Biochemist: The target is a ribosomal protein L7/L12 C-terminal domain-containing protein: MELAVKKAFIDKNDKGKIYKVGETLHTDELNRVNDLVARGICVIKSLESKQAEKVTFQDNEYDLNVVKDALESINAPVAKNAGVKGVTKAIEALSDESVTALKEALEK

The starting binder is a nanobody: QWQLVESGGGLVQAGGSLRLSCTASGFPISNYYMAWYRQTAGNEREWVAFIDDGGGTDYAKSVKGRFTISRDNAKNTVYLQMNSLKPEDTAVYYCATLTDLRSYDYEVHWGQGTPVTVSS

The two are predicted to dock like this:
Amino acid sequence: MELAVKKAFIDKNDKGKIYKVGETLHTDELNRVNDLVARGICVIKSLESKQAEKVTFQDNEYDLNVVKDALESINAPVAKNAGVKGVTKAIEALSDESVTALKEALEK
Amino acid sequence: QWQLVESGGGLVQAGGSLRLSCTASGFPISNYYMAWYRQTAGNEREWVAFIDDGGGTDYAKSVKGRFTISRDNAKNTVYLQMNSLKPEDTAVYYCATLTDLRSYDYEVHWGQGTPVTVSS
Repeated sequence: MELAVKKAFIDKNDKGKIYKVGETLHTDELNRVNDLVARGICVIKSLESKQAEKVTFQDNEYDLNVVKDALESINAPVAKNAGVKGVTKAIEALSDESVTALKEALEK
Repeated sequence: QWQLVESGGGLVQAGGSLRLSCTASGFPISNYYMAWYRQTAGNEREWVAFIDDGGGTDYAKSVKGRFTISRDNAKNTVYLQMNSLKPEDTAVYYCATLTDLRSYDYEVHWGQGTPVTVSS
């Protein structure tokens, strides 16, 4: 995950690692990401591009990440890096029962 | 307004000593970790010394045994005693307050810096 630095800060585990305003931080530590964003120290750089990705299901459009979460909730998860095409292909491979479950997950 | 003002910098011969002071205003340092950093032209700021709110200290390897950080909470002041100075210690020295101590990363507040020159 990539974060843009908005306020200068110091790595808690390395006093020599200073992050300056305008720098990019790469981290997969979710709790650290949530903390830095909540304090206004960082913002997520990919936030705008995520809103542009949509998956079509039964003539409705849904955010890519919403569909991926719904697929996980019905025990049909896709790869974490799956894009629109990969998720669409996974939906096409679902049984009729899983399609019904996915529809219900996306509506509630 | 939070402010950190460093003093005590100057020109000194190699092998000499200097004592830097950093006086805070607008907040009590007793609640925060304090540190000294230094910067040479064209390089990133380098950590030098650290002191926690209970007086525990830590030092960069390059200065350990020669530099001593201390704090006087009653005077709202942090010190850096620099002994056995070398030309490679030449830098602008910055006082720093490290805030949000219960978080994963420290937000940092910098002073204006005080220049130290160590001549050979």

Where is the site?

Structural biologist: It spans the target's helical residues Arg32, Asp35, Leu36 and Arg39, and its loop residues Lys7 through Lys12, Lys15, Ile18, Lys20 and Ile41. Numbering is sequential along each chain, not by an antibody scheme. All structures and binding outcomes here are computed, not measured. Each design modifies the best so far, the incumbent.

Biochemist: Tell me whether glutamine in place of the binder's Tyr104, in CDR3, leaves it holding the target more or less tightly than the incumbent does.

Structural biologist: The starting binder has no reliable pose, so its contacts are unknown. Predicted binding is about equal, and the incumbent stays. Gln104 rests against the target's Asp35, without evident benefit.

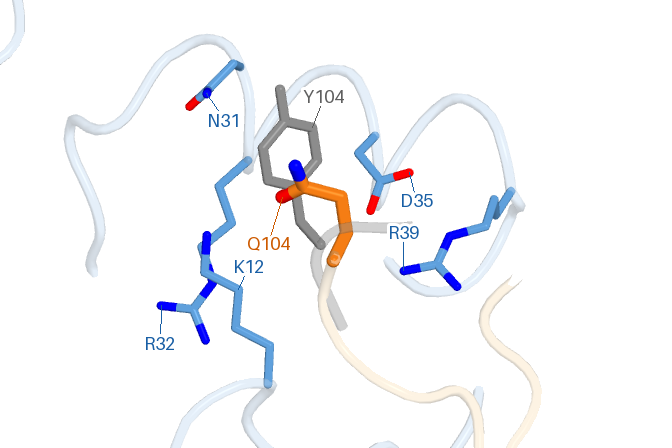
Glutamine (orange) in place of Tyr104 (gray), with target residues (blue) including Arg32, Asp35 and Arg39. Each close-up shows one of several predicted models, with close polar atoms joined by dashes; the discussion ignores those that don't recur across predictions.

Biochemist: Consider isoleucine in place of Phe50 in CDR2, with glutamate in place of Leu98 and tryptophan in place of Tyr106 in CDR3. Do they raise, lower or preserve binding?

Structural biologist: They lower predicted binding. Neither version is placed convincingly, so contacts cannot explain why.

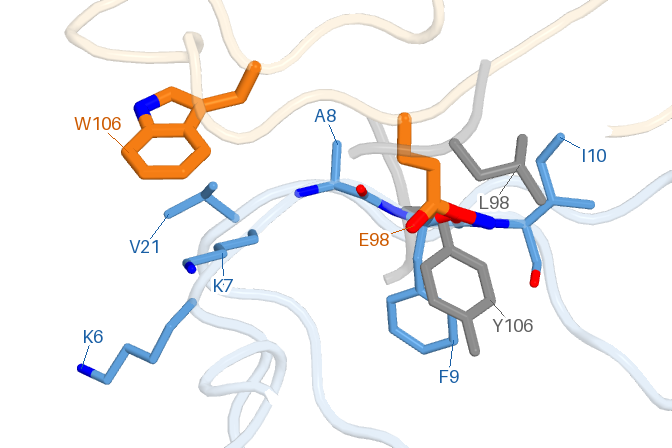
Tryptophan in place of Tyr106 and glutamate in place of Leu98, the old binder overlaid on the new pose, near target Phe9 and Ile10.

Biochemist: Is affinity lost or gained with isoleucine in place of Tyr104, aspartate in place of Glu107 and leucine in place of Val108, all in CDR3?

Structural biologist: A loss is predicted. Two mutations are conservative, but with the pose unresolved, none can be cleared or blamed.

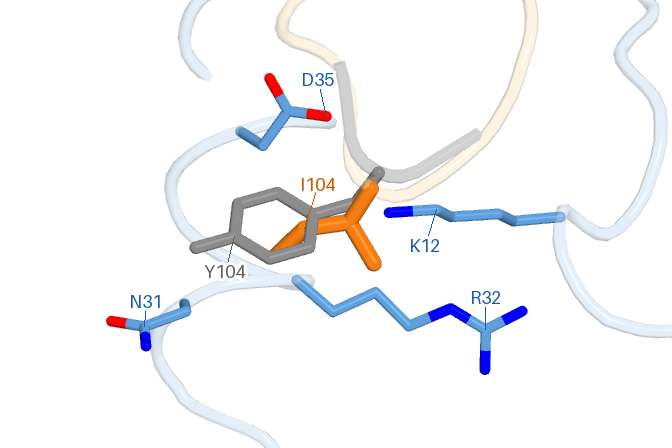
Isoleucine in place of Tyr104, near target Arg32 and Asp35.

Biochemist: How does a CDR3 with threonine in place of Asp100 and isoleucine in place of Asp105 stack up against the incumbent?

Structural biologist: Behind it, as modelled, and without a dependable pose. Losing two negative charges might matter at a site so rich in lysine and arginine.

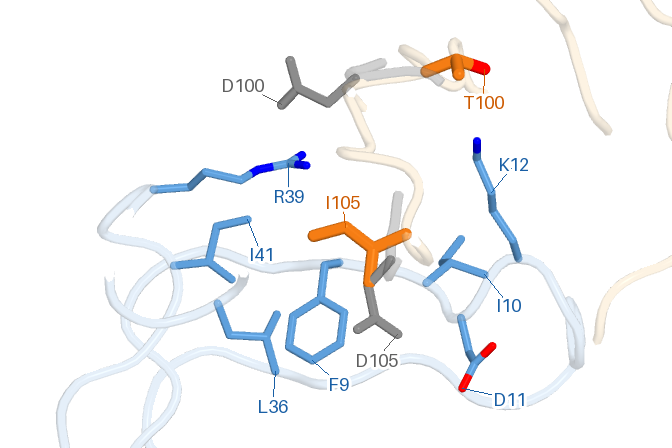
Isoleucine in place of Asp105 and threonine in place of Asp100, near target Lys12 and Arg39.

Biochemist: How does isoleucine in place of Tyr106 affect the favourability of binding?

Structural biologist: It is predicted to go down. A branched aliphatic group replaces the aromatic ring, but the placement is too uncertain to supply a reason.

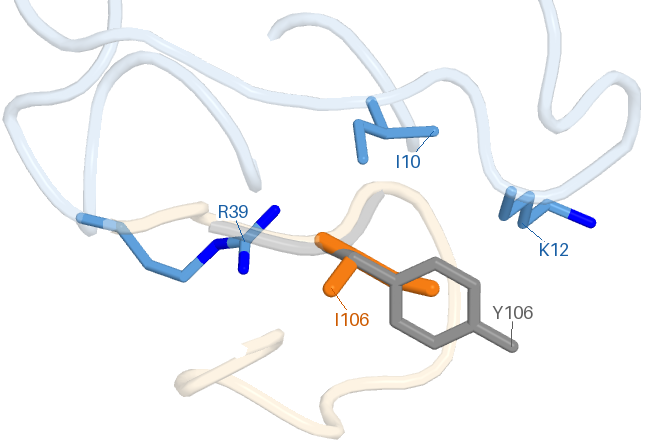
Isoleucine in place of Tyr106, near target Ile10, Lys12 and Arg39.

Biochemist: Tell me whether binding is better or worse with lysine in place of CDR3's Ser103, glycine in place of Asp105 and aspartate in place of Glu107.

Structural biologist: Worse in the prediction, with no settled pose. A more positive, more flexible loop may suit this basic site poorly.

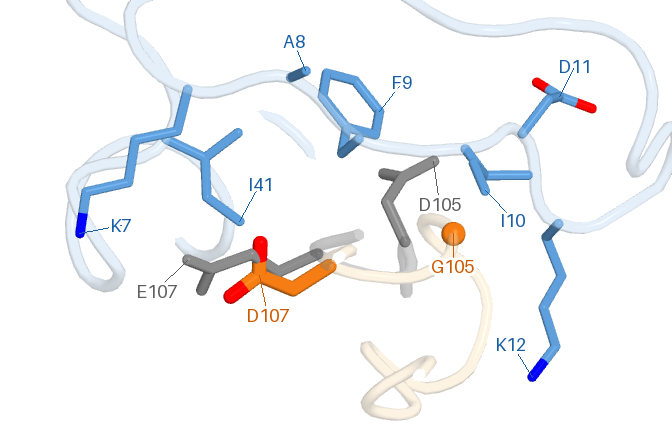
Glycine in place of Asp105 and aspartate in place of Glu107, near target Lys7, Phe9 and Lys12.

Biochemist: Consider arginine in place of Phe50, aspartate in place of Tyr106 and phenylalanine in place of Glu107. Is binding raised, lowered or preserved?

Structural biologist: Computed binding is lowered. Charge changes at all three positions, and there are no trustworthy contacts to separate the effects.

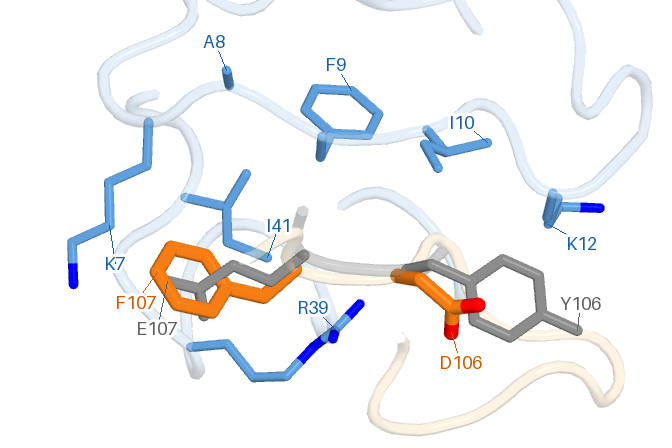
Aspartate in place of Tyr106 and phenylalanine in place of Glu107, near target Lys7, Ile10 and Ile41.

Biochemist: Do tyrosine in place of Asp105 and histidine in place of Tyr106 lose or gain affinity?

Structural biologist: They lose predicted affinity, and the pose stays uncertain. Asp105 is again replaced in a losing design, though never alone.

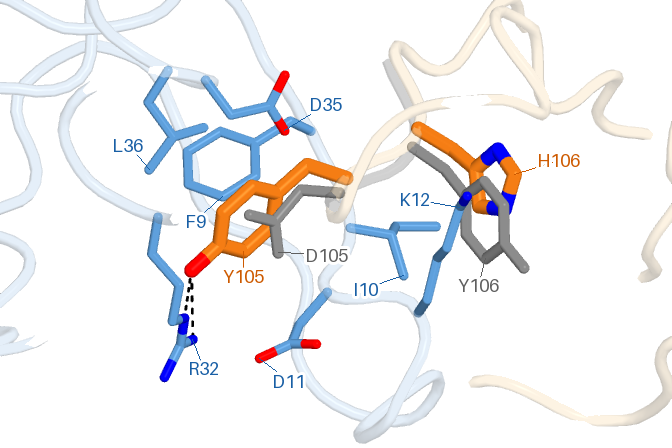
Tyrosine in place of Asp105 and histidine in place of Tyr106, near target Phe9, Lys12 and Arg32.

Biochemist: How do glycine in place of Ser103, glutamine in place of Tyr104 and leucine in place of Val108 compare with the incumbent?

Structural biologist: They fall behind in the prediction, with no clear pose to explain it. The starting sequence remains the incumbent.

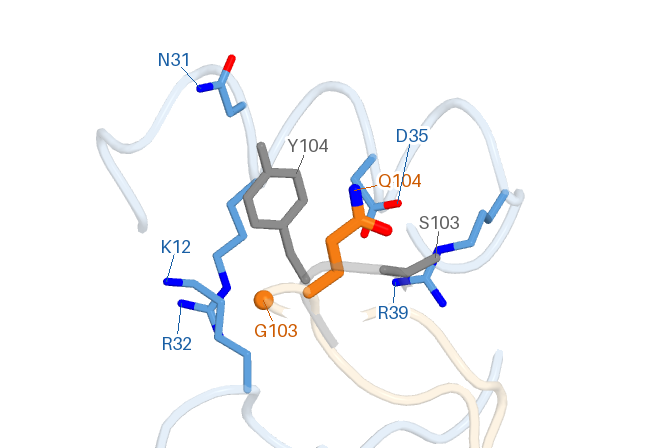
Glutamine in place of Tyr104 and glycine in place of Ser103, near target Asp35 and Arg39.

Biochemist: What happens to the favourability of binding with glutamine in place of CDR3's Leu101, glutamine in place of Tyr104 and lysine in place of Tyr106?

Structural biologist: It goes up, as computed, making this the incumbent. Gln104 lies against the target's Asp35, Lys106 forms a backbone-to-backbone hydrogen bond with the target's Ile10, and Gln101 has no consistent partner. Glutamine at 104 alone makes little difference, so the gain seems to need at least one of the other mutations. The more polar loop may adopt a shape that allows backbone pairing.

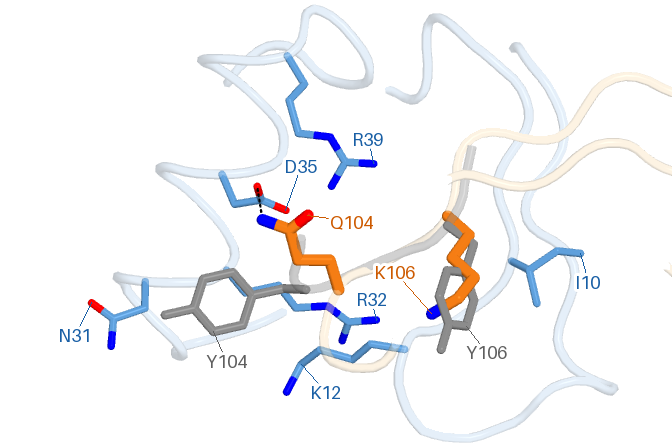
Glutamine in place of Tyr104 and lysine in place of Tyr106, near target Ile10 and Asp35.

Biochemist: Is binding better or worse with glutamine in place of Ser103, valine in place of Asp105 and valine in place of Glu107?

Structural biologist: Ser103 grazes the target's Lys12, and Glu107 leans on its Lys7. Asp105 nestles among the target's Phe9, Lys12, Arg32 and Leu36, forming a salt bridge with Arg32 and hydrogen bonds to the Lys12 backbone and, through its own backbone, to Arg39. Predicted binding is far worse, and the reliable pose disappears. Valine cannot reproduce the polar bonds of Asp105's side chain, a plausible cause that this design does not isolate.

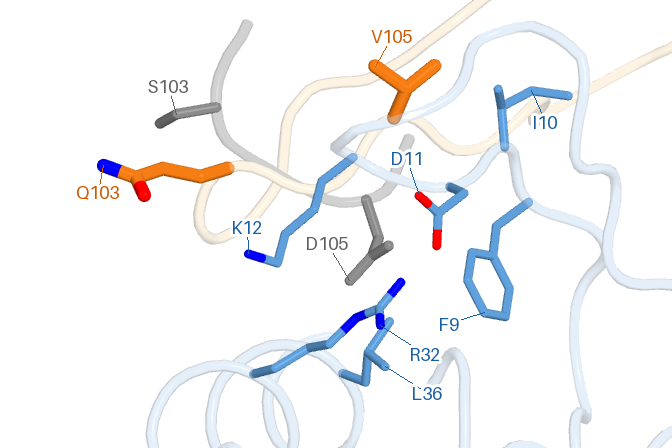
Valine in place of Asp105 and glutamine in place of Ser103, overlaid on the earlier pose, near target Lys12 and Arg32.

Biochemist: Consider glutamate in place of Tyr33, in CDR1, and aspartate in place of Phe50. What do they do to binding?

Structural biologist: Tyr33 has no stable contact, while Phe50 sits against the target's Lys15. The pair raises predicted binding and is carried forward. Asp50 keeps that contact and adds a salt bridge to Lys15, whereas Glu33 finds no regular partner. Charge pairing is the likely benefit, though Glu33 could contribute at longer range.

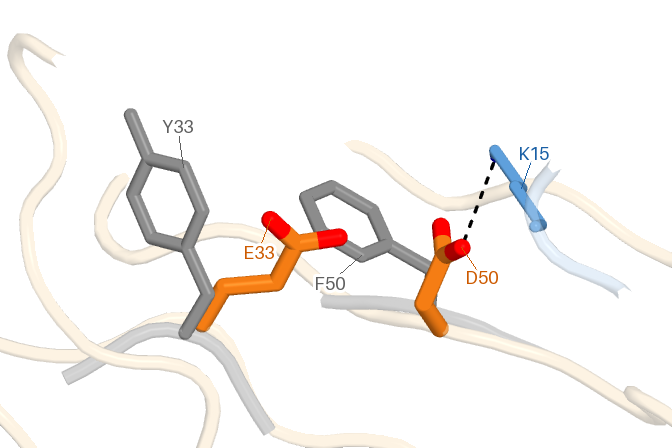
Aspartate in place of Phe50 and glutamate in place of Tyr33, with target Lys15.

Biochemist: Is affinity lost or gained with glycine in place of Ser103, tyrosine in place of Lys106 and leucine in place of Val108?

Structural biologist: Ser103 now hydrogen-bonds to the target's Asp35 and Arg39. Lys106 and Val108 pair backbones with its Ile10 and Ala8, respectively, and Val108 fits against Ala8, Phe9 and Ile10. A large loss is predicted, with no credible pose left. Bulkier side chains may disturb the pairing, but the mutations cannot be separated.

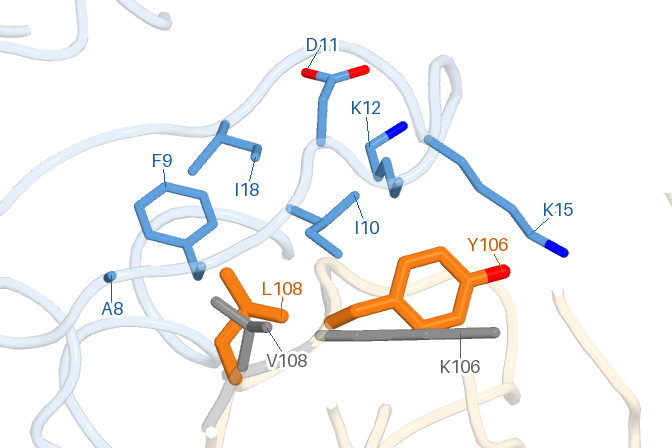
Leucine in place of Val108 and tyrosine in place of Lys106, near target Ala8, Phe9 and Ile10.

Biochemist: How does isoleucine in place of Thr99, in CDR3, stack up?

Structural biologist: Thr99 only brushes the target's Arg39. The design comes out ahead in the prediction and becomes the incumbent. The Ile99 backbone hydrogen-bonds to Arg39, and Gln104 regains packing against the target's Asp35. Since the new bond uses the backbone, isoleucine probably helps by adjusting the loop's shape.

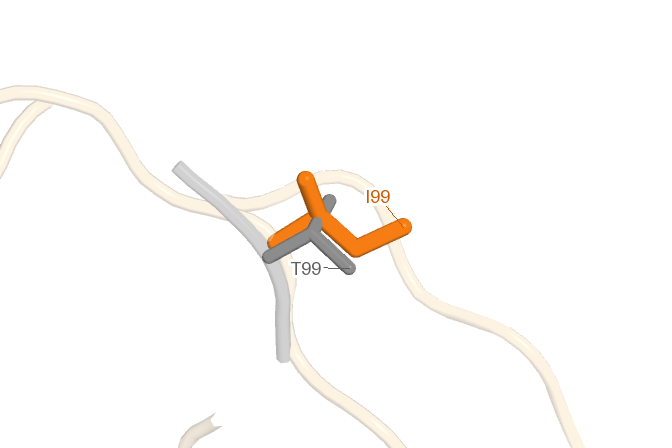
Isoleucine in place of Thr99, with no target residue close enough to draw.

Biochemist: How is favourability affected by asparagine in place of CDR1's Tyr32, glutamate in place of CDR2's Asp53 and tyrosine in place of Lys106?

Structural biologist: Only Lys106 has a steady contact, its backbone bond with the target's Ile10. Computed favourability drops sharply. Tyr106 keeps that bond and presses against the target's Ile10, Lys12 and Lys15, while the binder's Glu33, Asp50 and Leu98 gain contacts with Lys15. However, the binder's Asp58 loses its salt bridge to Lys15, and Val108 its backbone bond to the target's Ala8. The ring may shift the interface, adding contacts at the expense of more useful ones, though the other mutations could share the blame.

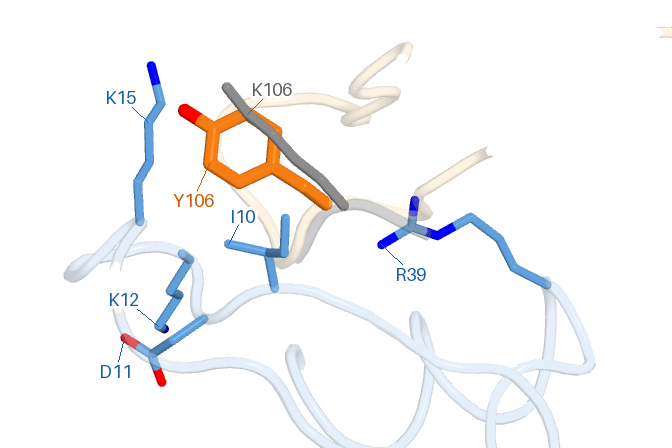
Tyrosine in place of Lys106, near target Ile10, Lys12 and Lys15.

Biochemist: Tell me whether glycine in place of Ser103, alone, leaves binding better or worse.

Structural biologist: In this incumbent, Ser103 just skims the target's Lys12. Predicted binding looks about equal, so serine stays. Glycine makes the same marginal contact, suggesting that the side chain contributes little here.

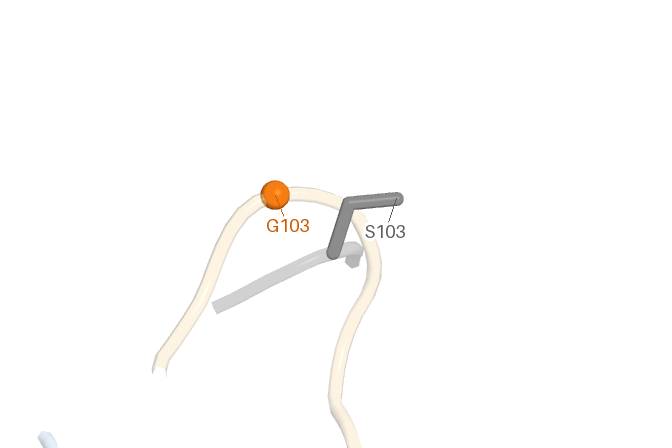
Glycine in place of Ser103, with no target residue near enough to show.

Biochemist: Consider tyrosine in place of Asp100. Does it raise, lower or preserve binding?

Structural biologist: Asp100 hardly reaches the target's Arg39, yet the mutation lowers modelled binding greatly. Tyr100 holds no contact, and Gln104 and Glu107 lose their packing against the target's Asp35 and Ile41, respectively. The disturbance appears to spread along CDR3 in this sequence context.

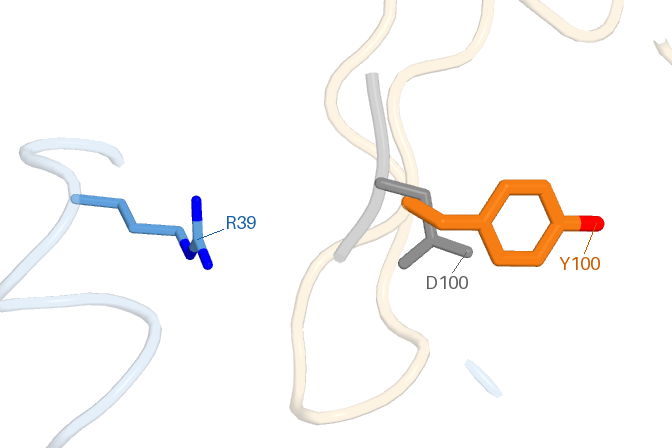
Tyrosine in place of Asp100, with target Arg39.

Biochemist: Does alanine in place of Asp58, in CDR2, lose or gain affinity?

Structural biologist: Asp58 forms a salt bridge with the target's Lys15. Neither gain nor loss is predicted, and the incumbent stays. Ala58 scarcely meets Lys15, so the bridge looks dispensable, perhaps because the binder's Asp50 can pair with the same lysine.

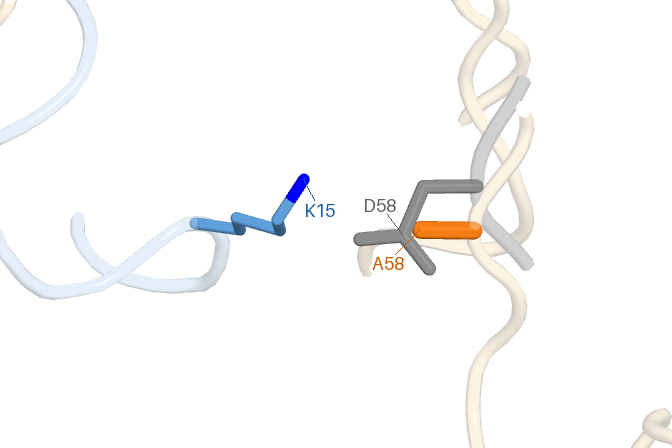
Alanine in place of Asp58, with target Lys15.

Biochemist: How do valine in place of CDR1's Ile29, tyrosine in place of Asp100 and glycine in place of Ser103 stack up together?

Structural biologist: Ile29 has no lasting contact, and Asp100 and Ser103 lightly touch the target's Arg39 and Lys12, respectively. The design is predicted to be ahead and takes over. The new residues touch no more than the old, but Gln104 gains hydrogen bonds to the target's Asp35 and Arg39 and packs against Arg39, while Glu107 loses its packing with the target's Ile41. Glycine may give the loop freedom to accommodate a tyrosine that is harmful alone, although a role for Val29 cannot be excluded.

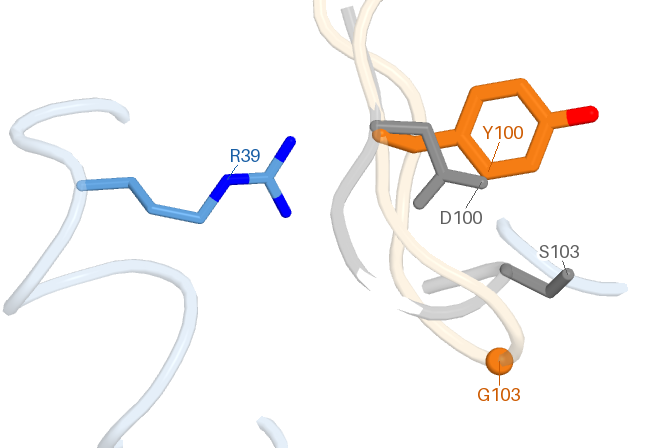
Tyrosine in place of Asp100 and glycine in place of Ser103, with target Arg39.

Biochemist: Which design is best overall?

Structural biologist: That one, with this sequence: QWQLVESGGGLVQAGGSLRLSCTASGFPVSNYEMAWYRQTAGNEREWVADIDDGGGTDYAKSVKGRFTISRDNAKNTVYLQMNSLKPEDTAVYYCATLIYQRGQDKEVHWGQGTPVTVSS

It carries Val29, Glu33, Asp50, Ile99, Tyr100, Gln101, Gly103, Gln104 and Lys106. Its predicted binding is far better than the starting binder's, and its interface is modelled with confidence.

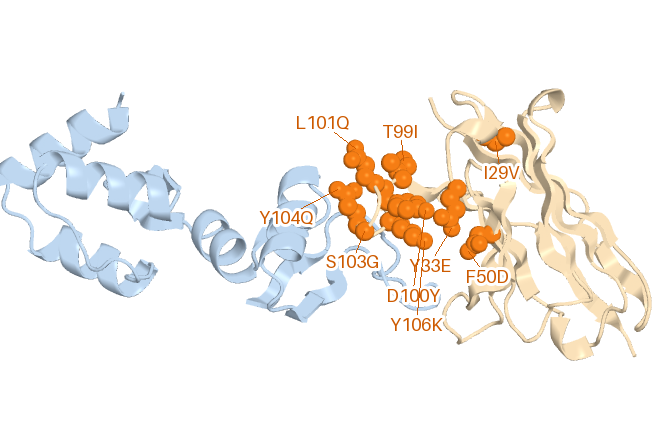
The whole final complex, with the target pale blue, the binder pale orange and side chains that differ from the start as orange spheres.

Biochemist: What does this target want from a binder?

Structural biologist: The predictions favour a CDR3 whose backbone at 106 and 108 pairs with the target's Ile10 and Ala8. Lysine suits 106, and a compact valine at 108 covers the target's Ala8 through Ile10. Against the helical residues, they favour glutamine at 104, whose amide can both donate and accept hydrogen bonds, matching the target's Asp35 and Arg39. Aspartate at 105 pairs with the target's Arg32, despite lying near its acidic Asp11 and Asp35, and isoleucine at 99 seems to position the backbone toward Arg39.

They also favour acidic partners for the target's lysines: Asp50 and the apparently optional Asp58 for Lys15, and framework Glu44 for Lys20. Framework aromatics, never varied here, complete the modelled interface, with Tyr37 and Trp110 against the target's Ile10 and Ile18, and Trp47 against its Lys15.

The predictions discourage replacing Asp105, enlarging Val108 or restoring tyrosine at 106, although that evidence comes from combined mutations. They also disfavour tyrosine at 100 on its own, while favouring it alongside Gly103 and Val29, so even loop positions that hardly touch the target are best judged in combination.